# Varying an antibody against translation initiation factor 5A

The surface this antibody covers is mostly β-strand, with exposed leucine, methionine and phenylalanine side chains among polar and acidic neighbors. It belongs to translation initiation factor 5A from *Picrophilus torridus*. All structures and binding outcomes here are computed, not measured.

Target sequence: MSWTEAEVRELKVGRYILIDDSPCRIVDITMSKPGKHGEAKGRIVAIGVFDNQKHSVVYPVKHKVKVPVITKKNAQVLSIANNEVQLMDSETFETFVIPVDPADLEKIKPGMEVPYWEAMGQRKIMLQN

Starting antibody Fv: VH: QVQLQESGPGLVKPSETLSLTCTVSGFSLSGYALHWVRQAPGKGLEWLGVIAGTGKTKYNTPFTSRLTISVDTSKNQFSLKLSSVTAADTAVYYCARDDLNVFDHWGQGTLVTVSS VL: EIVLTQSPDFQSVTPKEKVTITCRASQSVGSKLHWYQQKPDQSPKLLIKHASTLQSGIPSRFSGSGSGTDFTLTINSLEAEDAATYYCQQSKEVPWTFGQGTKLEIK

A model of the two together, with the target as the first chain:
């Protein structure tokens, strides 16, 4: 199972949800009730983990959202070219090529061990700072 | 030019330790992993284990108690030690380079015979 | 452990004929299946990587196809130098495993 469920009313800033099947980190959430006859709504603003894009949705507070299973792993950097990095998972020895954010490119070198996240079939290097 | 070459004694007595070295050249150890694979006479290929240039290892399950793979980056060498050998360990032993999870280069192999 | 089963175990073939060797995996390996050629007293030589990609320097008469559990190595016009034993190998998960081999001989 690559995701679980939670109700909108359970969500807080810093949690992860799927929006349009994309893992996103909640950066803002506002609860409101439109009029005395409406169900309370949660306005959620989140940033895509893999696309770095802003996503906004409004759902009823009892609406169920998908919460992605995010696996945190480590890999050895093998080579770097054209804003891509070849990595080898430190535990399984699986090798793969993924894009690297330009801001992170200067922080990595061949031979380094770096953390990466895996969710919904996608992988991204997740450096601190 | 990528080269791998196995070396070590061709004859080992039962219950002793088989010890082999793979000497490599033509590539950076930090960019690859090396594997040991063996082939008993007239038989197929059997994967033994892997080591990264950092020294991290993984071994095939039947060998976890007997097998040690190590690296010496100052000498461009990888080593295999297999303890408590029997006649079943008689084989040609290969080292092979892992590139994107494929064995793109192999050593020539070295026959090790376990006999009293 | 993923078991790879090749077919046939042995085949005697006439030059210039088309040869097909199959490899079946006990569970899906995606495209992480590779083919090697081994001639007597030589180390294995990579032919096809990732199911269908021809290794540099390998003649175009060799090709690979398949995904998941069923894979095929094809030699479209067999030459005498192709007499060898052929192995499939998976790298989807540790332990990495090989098929039992297919020996080709020339009639």
């Amino acid at each position: 199972m690559s995701w679980t469920e939670a109700e909108v009313r359970e969500l807080k800033v810093g949690r992860y949800i799927l929006i349009d099947d994309s893992p996103c980190r909640i950066v803002d959430i506002t609860m409101s009730k439109p009029g005395k006859h409406g169900e309370a709504k949660g306005r959620i603003v989140a940033i895509g983990v893999f696309d770095n894009q802003k996503h906004s949705v409004v759902y009823p507070v009892k609406h169920k959202v998908k919460v992605p299973v995010i696996t945190k792993k480590n890999a050895q950097v093998l080579s770097i070219a054209n804003n891509e990095v070849q990595l080898m998972d430190s535990e399984t020895f699986e090798t793969f090529v993924i894009p690297v954010d330009p801001a992170d490119l200067e922080k990595i070198k061949p031979g380094m061990e770096v953390p990466y996240w895996e969710a919904m079939g996608q992988r991204k290097i997740m450096l601190q700072n | 030019q990528v080269q791998l070459q196995e070396s070590g004694p061709g004859l080992v007595k039962p219950s002793e330790t088989l010890s082999l070295t793979c000497t490599v050249s033509g590539f950076s150890l930090s960019g690859y992993a090396l594997h040991w694979v063996r082939q008993a006479p007239g038989k197929g290929l059997e994967w033994l284990g892997v080591i990264a240039g950092t020294g991290k290892t993984k071994y095939n399950t039947p060998f976890t108690s007997r097998l040690t793979i190590s690296v010496d980056t100052s000498k461009n060498q990888f080593s295999l030690k297999l303890s408590s050998v029997t006649a079943a360990d008689t084989a040609v032993y290969y080292c092979a380079r892992d590139d994107l999870n494929v064995f793109d280069h192999w050593g020539q192999g070295t026959l090790v015979t376990v006999s009293s | 452990e993923i078991v790879l089963t090749q077919s046939p175990d042995f085949q005697s073939v006439t030059p210039k004929e088309k040869v097909t060797i199959t490899c079946r995996a006990s569970q899906s390996v995606g495209s992480k299946l590779h083919w090697y050629q081994q001639k007597p007293d030589q180390s294995p030589k990579l032919l096809i990587k990732h199911a269908s990609t021809l290794q540099s320097g390998i003649p175009s008469r060799f090709s690979g196809s398949g995904s998941g559990t069923d894979f095929t190595l094809t030699i479209n016009s067999l030459e005498a130098e192709d007499a060898a034993t052929y192995y499939c190998q998976q790298s989807k998960e540790v332990p990495w495993t090989f098929g039992q081999g297919t020996k080709l001989e020339i009639k």

Numbering is sequential along each chain. Antibody residues carry VH or VL, and all others belong to the target.

At the start, VH Ala33 rests against Met88, while VH Val50, VH Ala52 and VH Lys58 gather around Phe93. VH Leu100 meets Gln86, VH Asn101 hydrogen-bonds to the backbone of Phe93 and Thr95, and VL Lys32 lies against Glu94.

## What does VH Ala33→Phe + VH Leu100→Thr + VL Lys32→Asn do?

This mutant is predicted to bind more weakly than the start. The original side chains touch Met88, Gln86 and Glu94, respectively. The mutant cannot be placed reliably, so no single replacement can be blamed.

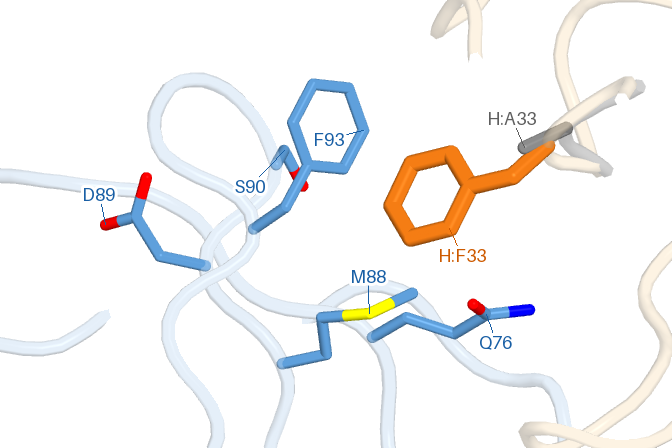
VH Ala33→Phe near Met88 and Phe93, with the old binder overlaid on the new pose, the old side chain gray, the new one orange and target residues blue. Each close-up shows one of several predicted models, with close polar atoms joined by dashes; some don't hold up in repeat predictions, and the text doesn't count them.

## How does VH Gly31→Trp + VH Lys58→Asp fare?

The predicted effect is negative. A large ring replaces a glycine that grazes Leu78, and a charge reverses beside Phe93. Either could be costly, but the pose is too uncertain to tell.

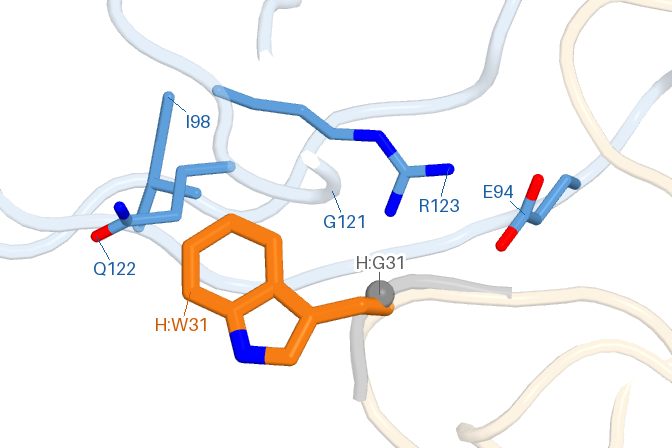
VH Gly31→Trp near Glu94, Ile98 and Arg123, with the old binder overlaid on the new pose.

## What about VH Ala52→Tyr + VH Asp99→His + VL Lys32→Arg?

Together they are predicted to destabilize the complex. Larger residues replace those beside Phe93, Gln86 and Glu94, but without a dependable pose the cause stays open.

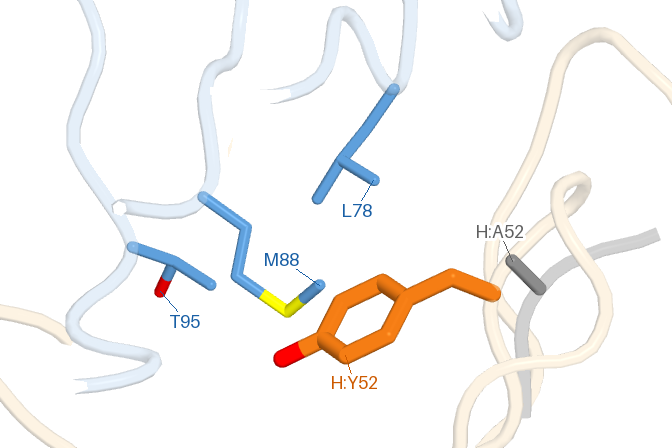
VH Ala52→Tyr near Leu78, Met88 and Thr95, with the old binder overlaid on the new pose.

## What follows from VH Ser30→Thr + VH Ala33→Leu?

The modelled interface improves greatly, and this becomes the running best. VH Leu33 keeps the Met88 contact and also reaches Thr95, plausibly filling space that alanine leaves empty. VH Thr30 only brushes Leu78, whereas the serine's backbone bonded to Gln76, and VH Thr54 now bonds to that glutamine. Neither replacement is tested alone, so they share the credit.

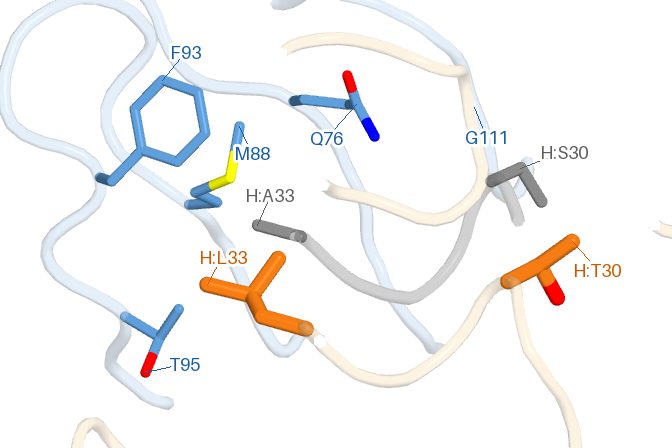
VH Ala33→Leu + VH Ser30→Thr with Gln76, Met88, Phe93 and Thr95.

## Does VH Lys58→Met + VH Asp98→Thr matter?

Predicted binding is about the same, and neither is kept. Methionine loses lysine's hydrogen bond to the Glu91 backbone but still lies against Phe93, suggesting that the hydrocarbon portion is what counts. VH Thr98 gives up only a faint contact with Thr95.

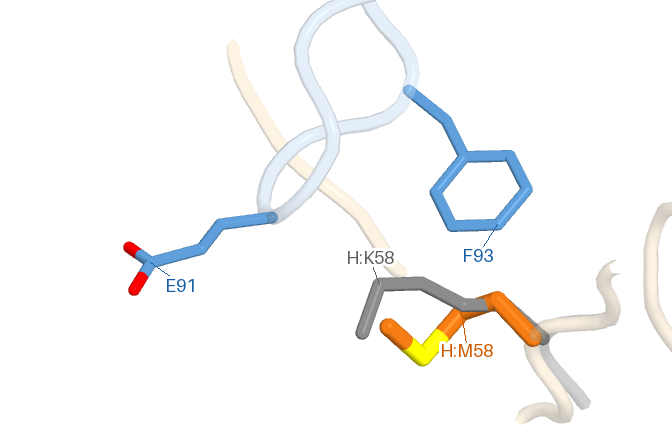
VH Lys58→Met beside Glu91 and Phe93.

## What happens with VL Lys32→Tyr?

The mutant is predicted to bind more weakly. In the running best, lysine forms a salt bridge with Glu94. Tyrosine offers that glutamate a hydrogen bond and packing, which apparently do not make up for the charge in this pose.

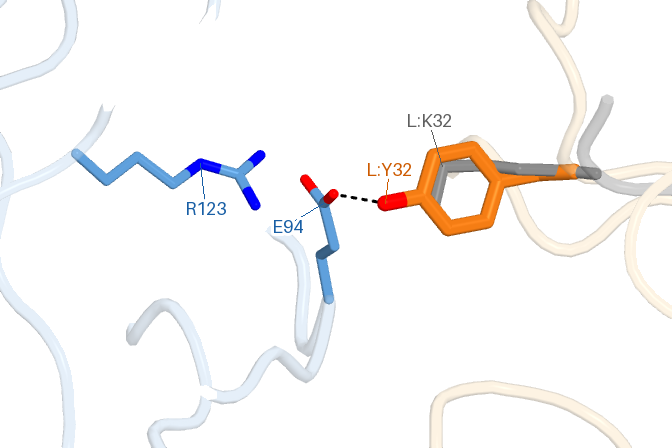
VL Lys32→Tyr with Glu94 and Arg123.

## What does VH Asp99→Asn change?

The predicted effect is neutral, so the running best stands. Aspartate only skims Gln86 and asparagine finds no lasting partner, which may explain why removing the charge matters little here.

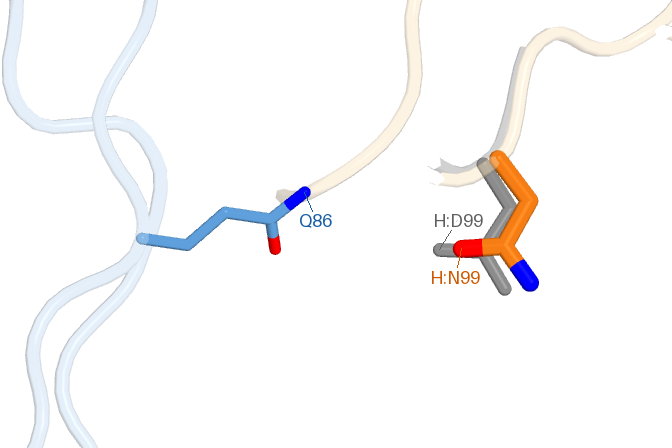
VH Asp99→Asn near Gln86.

## How does VH Gly31→Ser + VH Thr54→Ser + VH Asp98→Glu compare?

The modelled interface holds level, and none is carried forward. VH Ser31 remains peripheral, VH Ser54 preserves the hydrogen bond to Gln76, and the longer VH Glu98 bonds to Thr95. VH Asn101, however, loses backbone-mediated bonds with Phe93 and Thr95, so gains and losses may cancel.

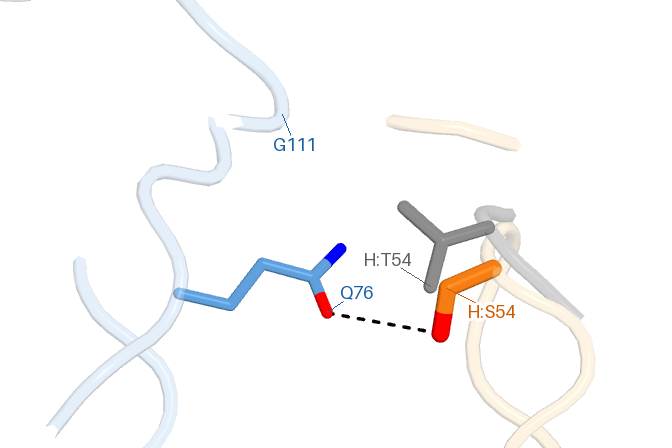
VH Thr54→Ser with Gln76 and Gly111.

## What is the effect of VH Ala52→Phe?

It is predicted to destabilize the complex severely. Alanine sits against Met88, while phenylalanine also reaches Gln76 and Leu78. Yet VH Thr54 loses its hold on Gln76, and VH Leu33 leaves Thr95. The ring seems to make its contacts by displacing its neighbors.

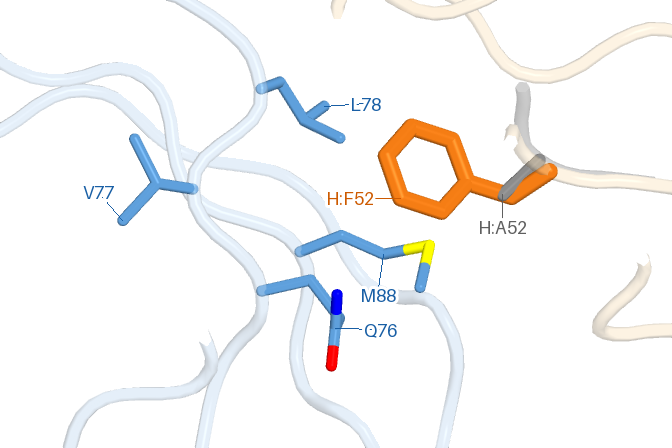
VH Ala52→Phe among Gln76, Val77, Leu78 and Met88.

## Where does VH Thr30→Ser + VL Lys32→Tyr lead?

The modelled interface deteriorates sharply, and the antibody adopts a different pose. VH Ser30 loses the light touch on Leu78, while VL Tyr32 lies against Gln86 and Thr95. The new arrangement apparently fails to compensate for the missing Glu94 salt bridge.

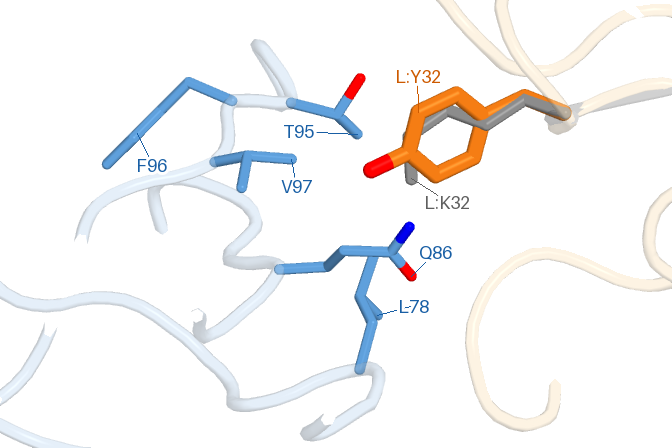
VL Lys32→Tyr near Gln86 and Thr95, with the old binder overlaid on the new pose.

## And VH Thr30→Phe?

Predicted binding hardly moves, and threonine stays. The ring skims Val77, Pro110 and Gly111 as well as Leu78 without settling against any, as might be expected at a roomy edge.

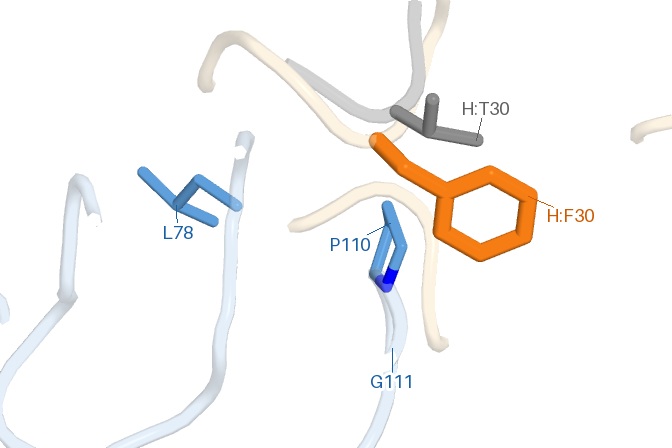
VH Thr30→Phe near Leu78, Pro110 and Gly111.

## What comes of VH Thr54→Leu?

The predicted effect is negligible, and it is not kept. Leucine cannot make threonine's hydrogen bond to Gln76 but still leans on that residue, so the bond itself appears dispensable.

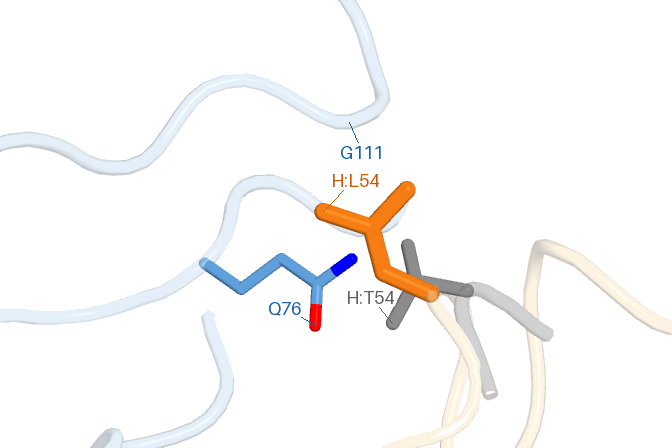
VH Thr54→Leu with Gln76 and Gly111.

## Does VL Val94→Leu matter?

This mutant is predicted to bind more tightly and becomes the running best. Valine grazes Thr92, and the longer leucine also reaches Phe93. Extra hydrophobic cover for that ring may help, although such light contacts explain little.

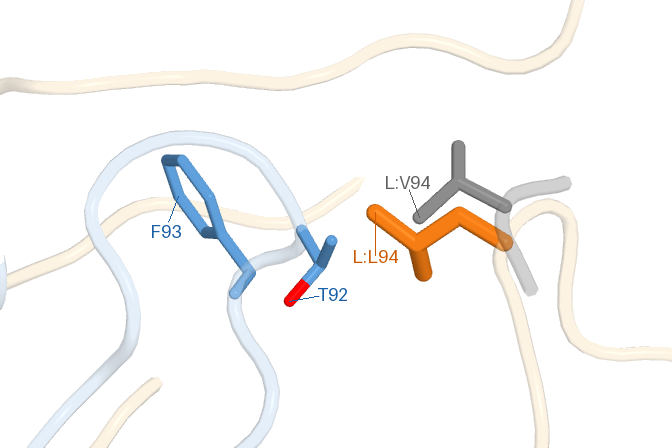
VL Val94→Leu beside Thr92 and Phe93.

## How does VH Ala52→Trp fare?

The modelled interface deteriorates. Like phenylalanine, tryptophan extends past Met88 to Gln76 and Leu78, and VH Thr54 again loses Gln76. A salt bridge between VH Lys56 and Glu113 also disappears. Crowding is again the likely cause.

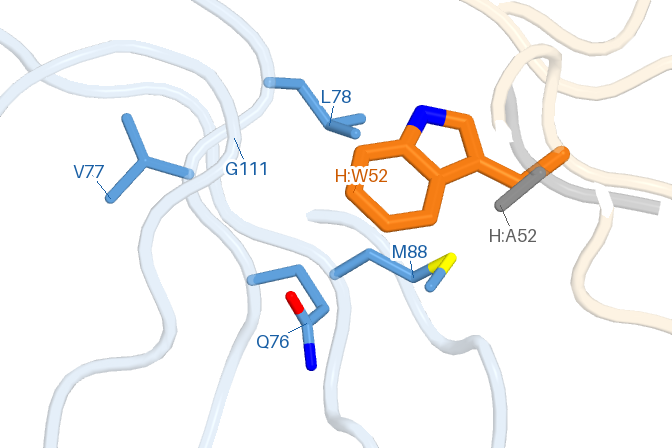
VH Ala52→Trp among Gln76, Leu78 and Met88.

## What about VH Thr30→Ser + VH Asp99→Asn + VL Lys32→Tyr?

The combination is predicted to stabilize the complex and becomes the running best. The pose shifts: VH Asn99 hydrogen-bonds to Ser79, where aspartate only skimmed Gln86. VL Tyr32 trades the Glu94 salt bridge for packing against Phe96 and a bond to the Val97 backbone. VH Ser30 remains a light contact, but VH Gly31 gains a backbone-to-backbone bond with Ser79.

These replacements were neutral or harmful in earlier mutants, which also lacked VL Leu94. Their value seems to depend on the combination and its pose.

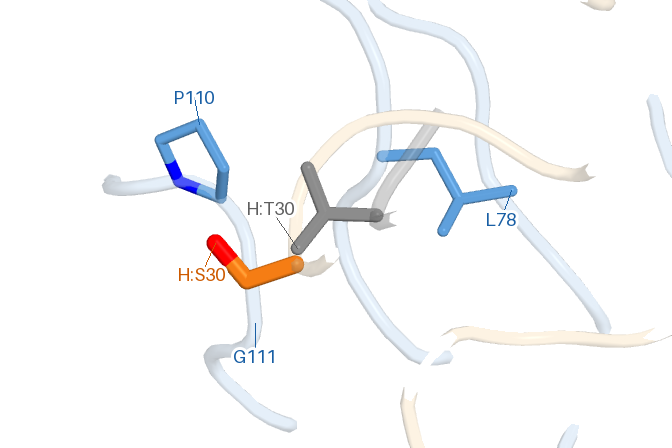
VH Thr30→Ser near Leu78, Pro110 and Gly111.

## What does VH Ser30→Thr + VH Gly31→Ala + VL Tyr32→Lys do?

Predicted binding is essentially unchanged, so the running best stands. The pose shifts again, with VL Lys32 recovering the Glu94 salt bridge in place of tyrosine's contacts. The VH Ala31 backbone bonds to Gln86, where glycine's bonded to Ser79. The site appears to accept two comparable arrangements.

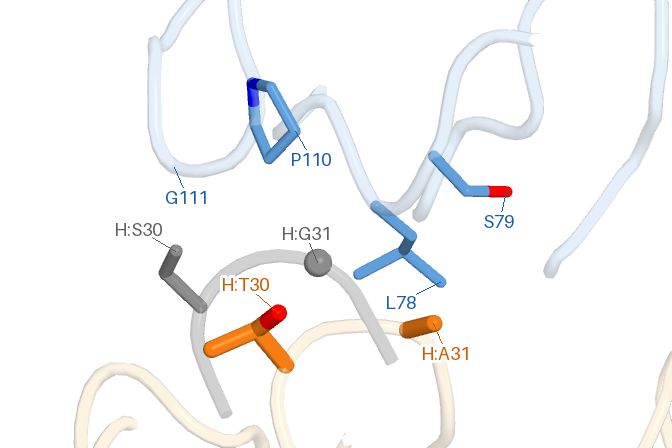
VH Gly31→Ala + VH Ser30→Thr with Leu78, Ser79, Pro110 and Gly111.

## What happens with VH Val50→Phe + VH Lys56→Met + VL Glu93→His?

The predicted effect is slightly negative. In a shifted pose, VH Phe50 loses valine's contact with Phe93, and VH Met56 meets Met88 instead of Phe93 and the Ser90 backbone. VL His93 gains a contact with Glu94, perhaps too little to offset these losses and those at Ser79.

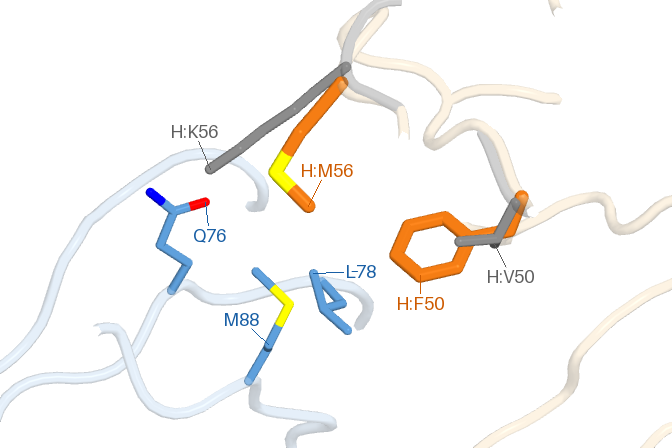
VH Lys56→Met + VH Val50→Phe with Gln76, Leu78 and Met88, the old binder overlaid on the new pose.

## What does VH Thr57→Lys change?

The modelled interface is about as good as before, and threonine stays. It only brushes Phe93, and lysine makes no consistent contact, suggesting that this side chain contributes little.

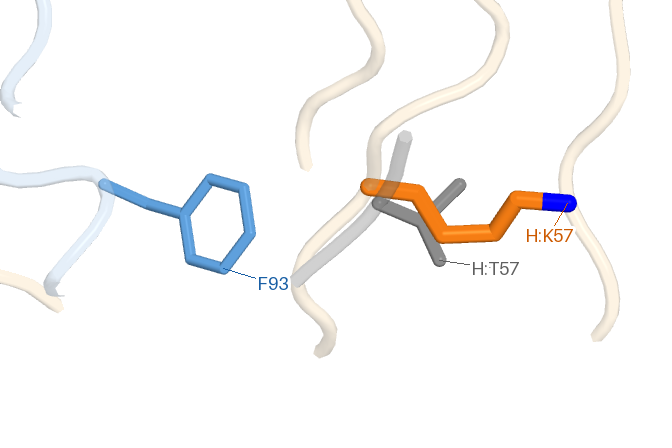
VH Thr57→Lys near Phe93.

## What this target wants from a binder

The best design overall carries VH Ala33→Leu + VH Asp99→Asn + VL Lys32→Tyr + VL Val94→Leu, with the original serine at VH position 30. It has a confidently modelled interface and is predicted to bind far more tightly than the start.

Final sequence: VH: QVQLQESGPGLVKPSETLSLTCTVSGFSLSGYLLHWVRQAPGKGLEWLGVIAGTGKTKYNTPFTSRLTISVDTSKNQFSLKLSSVTAADTAVYYCARDNLNVFDHWGQGTLVTVSS VL: EIVLTQSPDFQSVTPKEKVTITCRASQSVGSYLHWYQQKPDQSPKLLIKHASTLQSGIPSRFSGSGSGTDFTLTINSLEAEDAATYYCQQSKELPWTFGQGTKLEIK

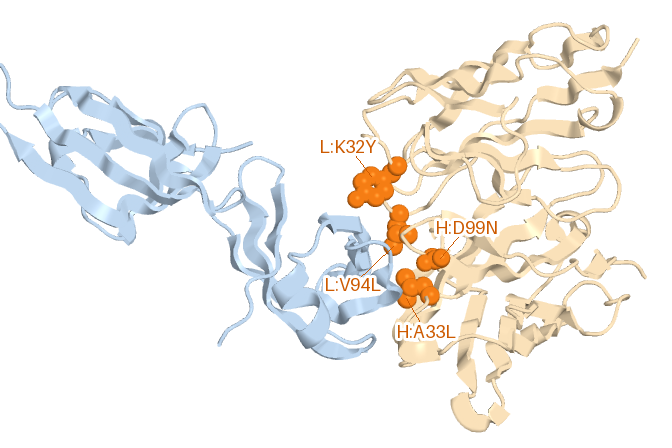
The whole final complex, with the target pale blue, the binder pale orange and side chains that differ from the start as orange spheres.

The predictions favor aliphatic cover for Leu78, Met88 and Phe93. VH Leu33 spans this patch, while VH Val50, VH Lys56 and VH Lys58 surround Phe93, with VL Leu94 at the rim.

Along the strands, they favor hydrogen-bond partners: VH Asn99 and the backbones of VH Gly31 and VH Leu100 for Ser79, VH Asp98 for Gln86, and VH Asn101 for Gln86 and Thr95. VL position 32 needs to match the pose, with lysine facing Glu94 or tyrosine against Phe96.

VH positions 54 and 57 tolerate the replacements tried. The predictions disfavor large aromatic rings at VH position 52, where alanine fares best, and giving up the Glu94 salt bridge without gaining the alternative contacts at Ser79, Phe96 and Val97.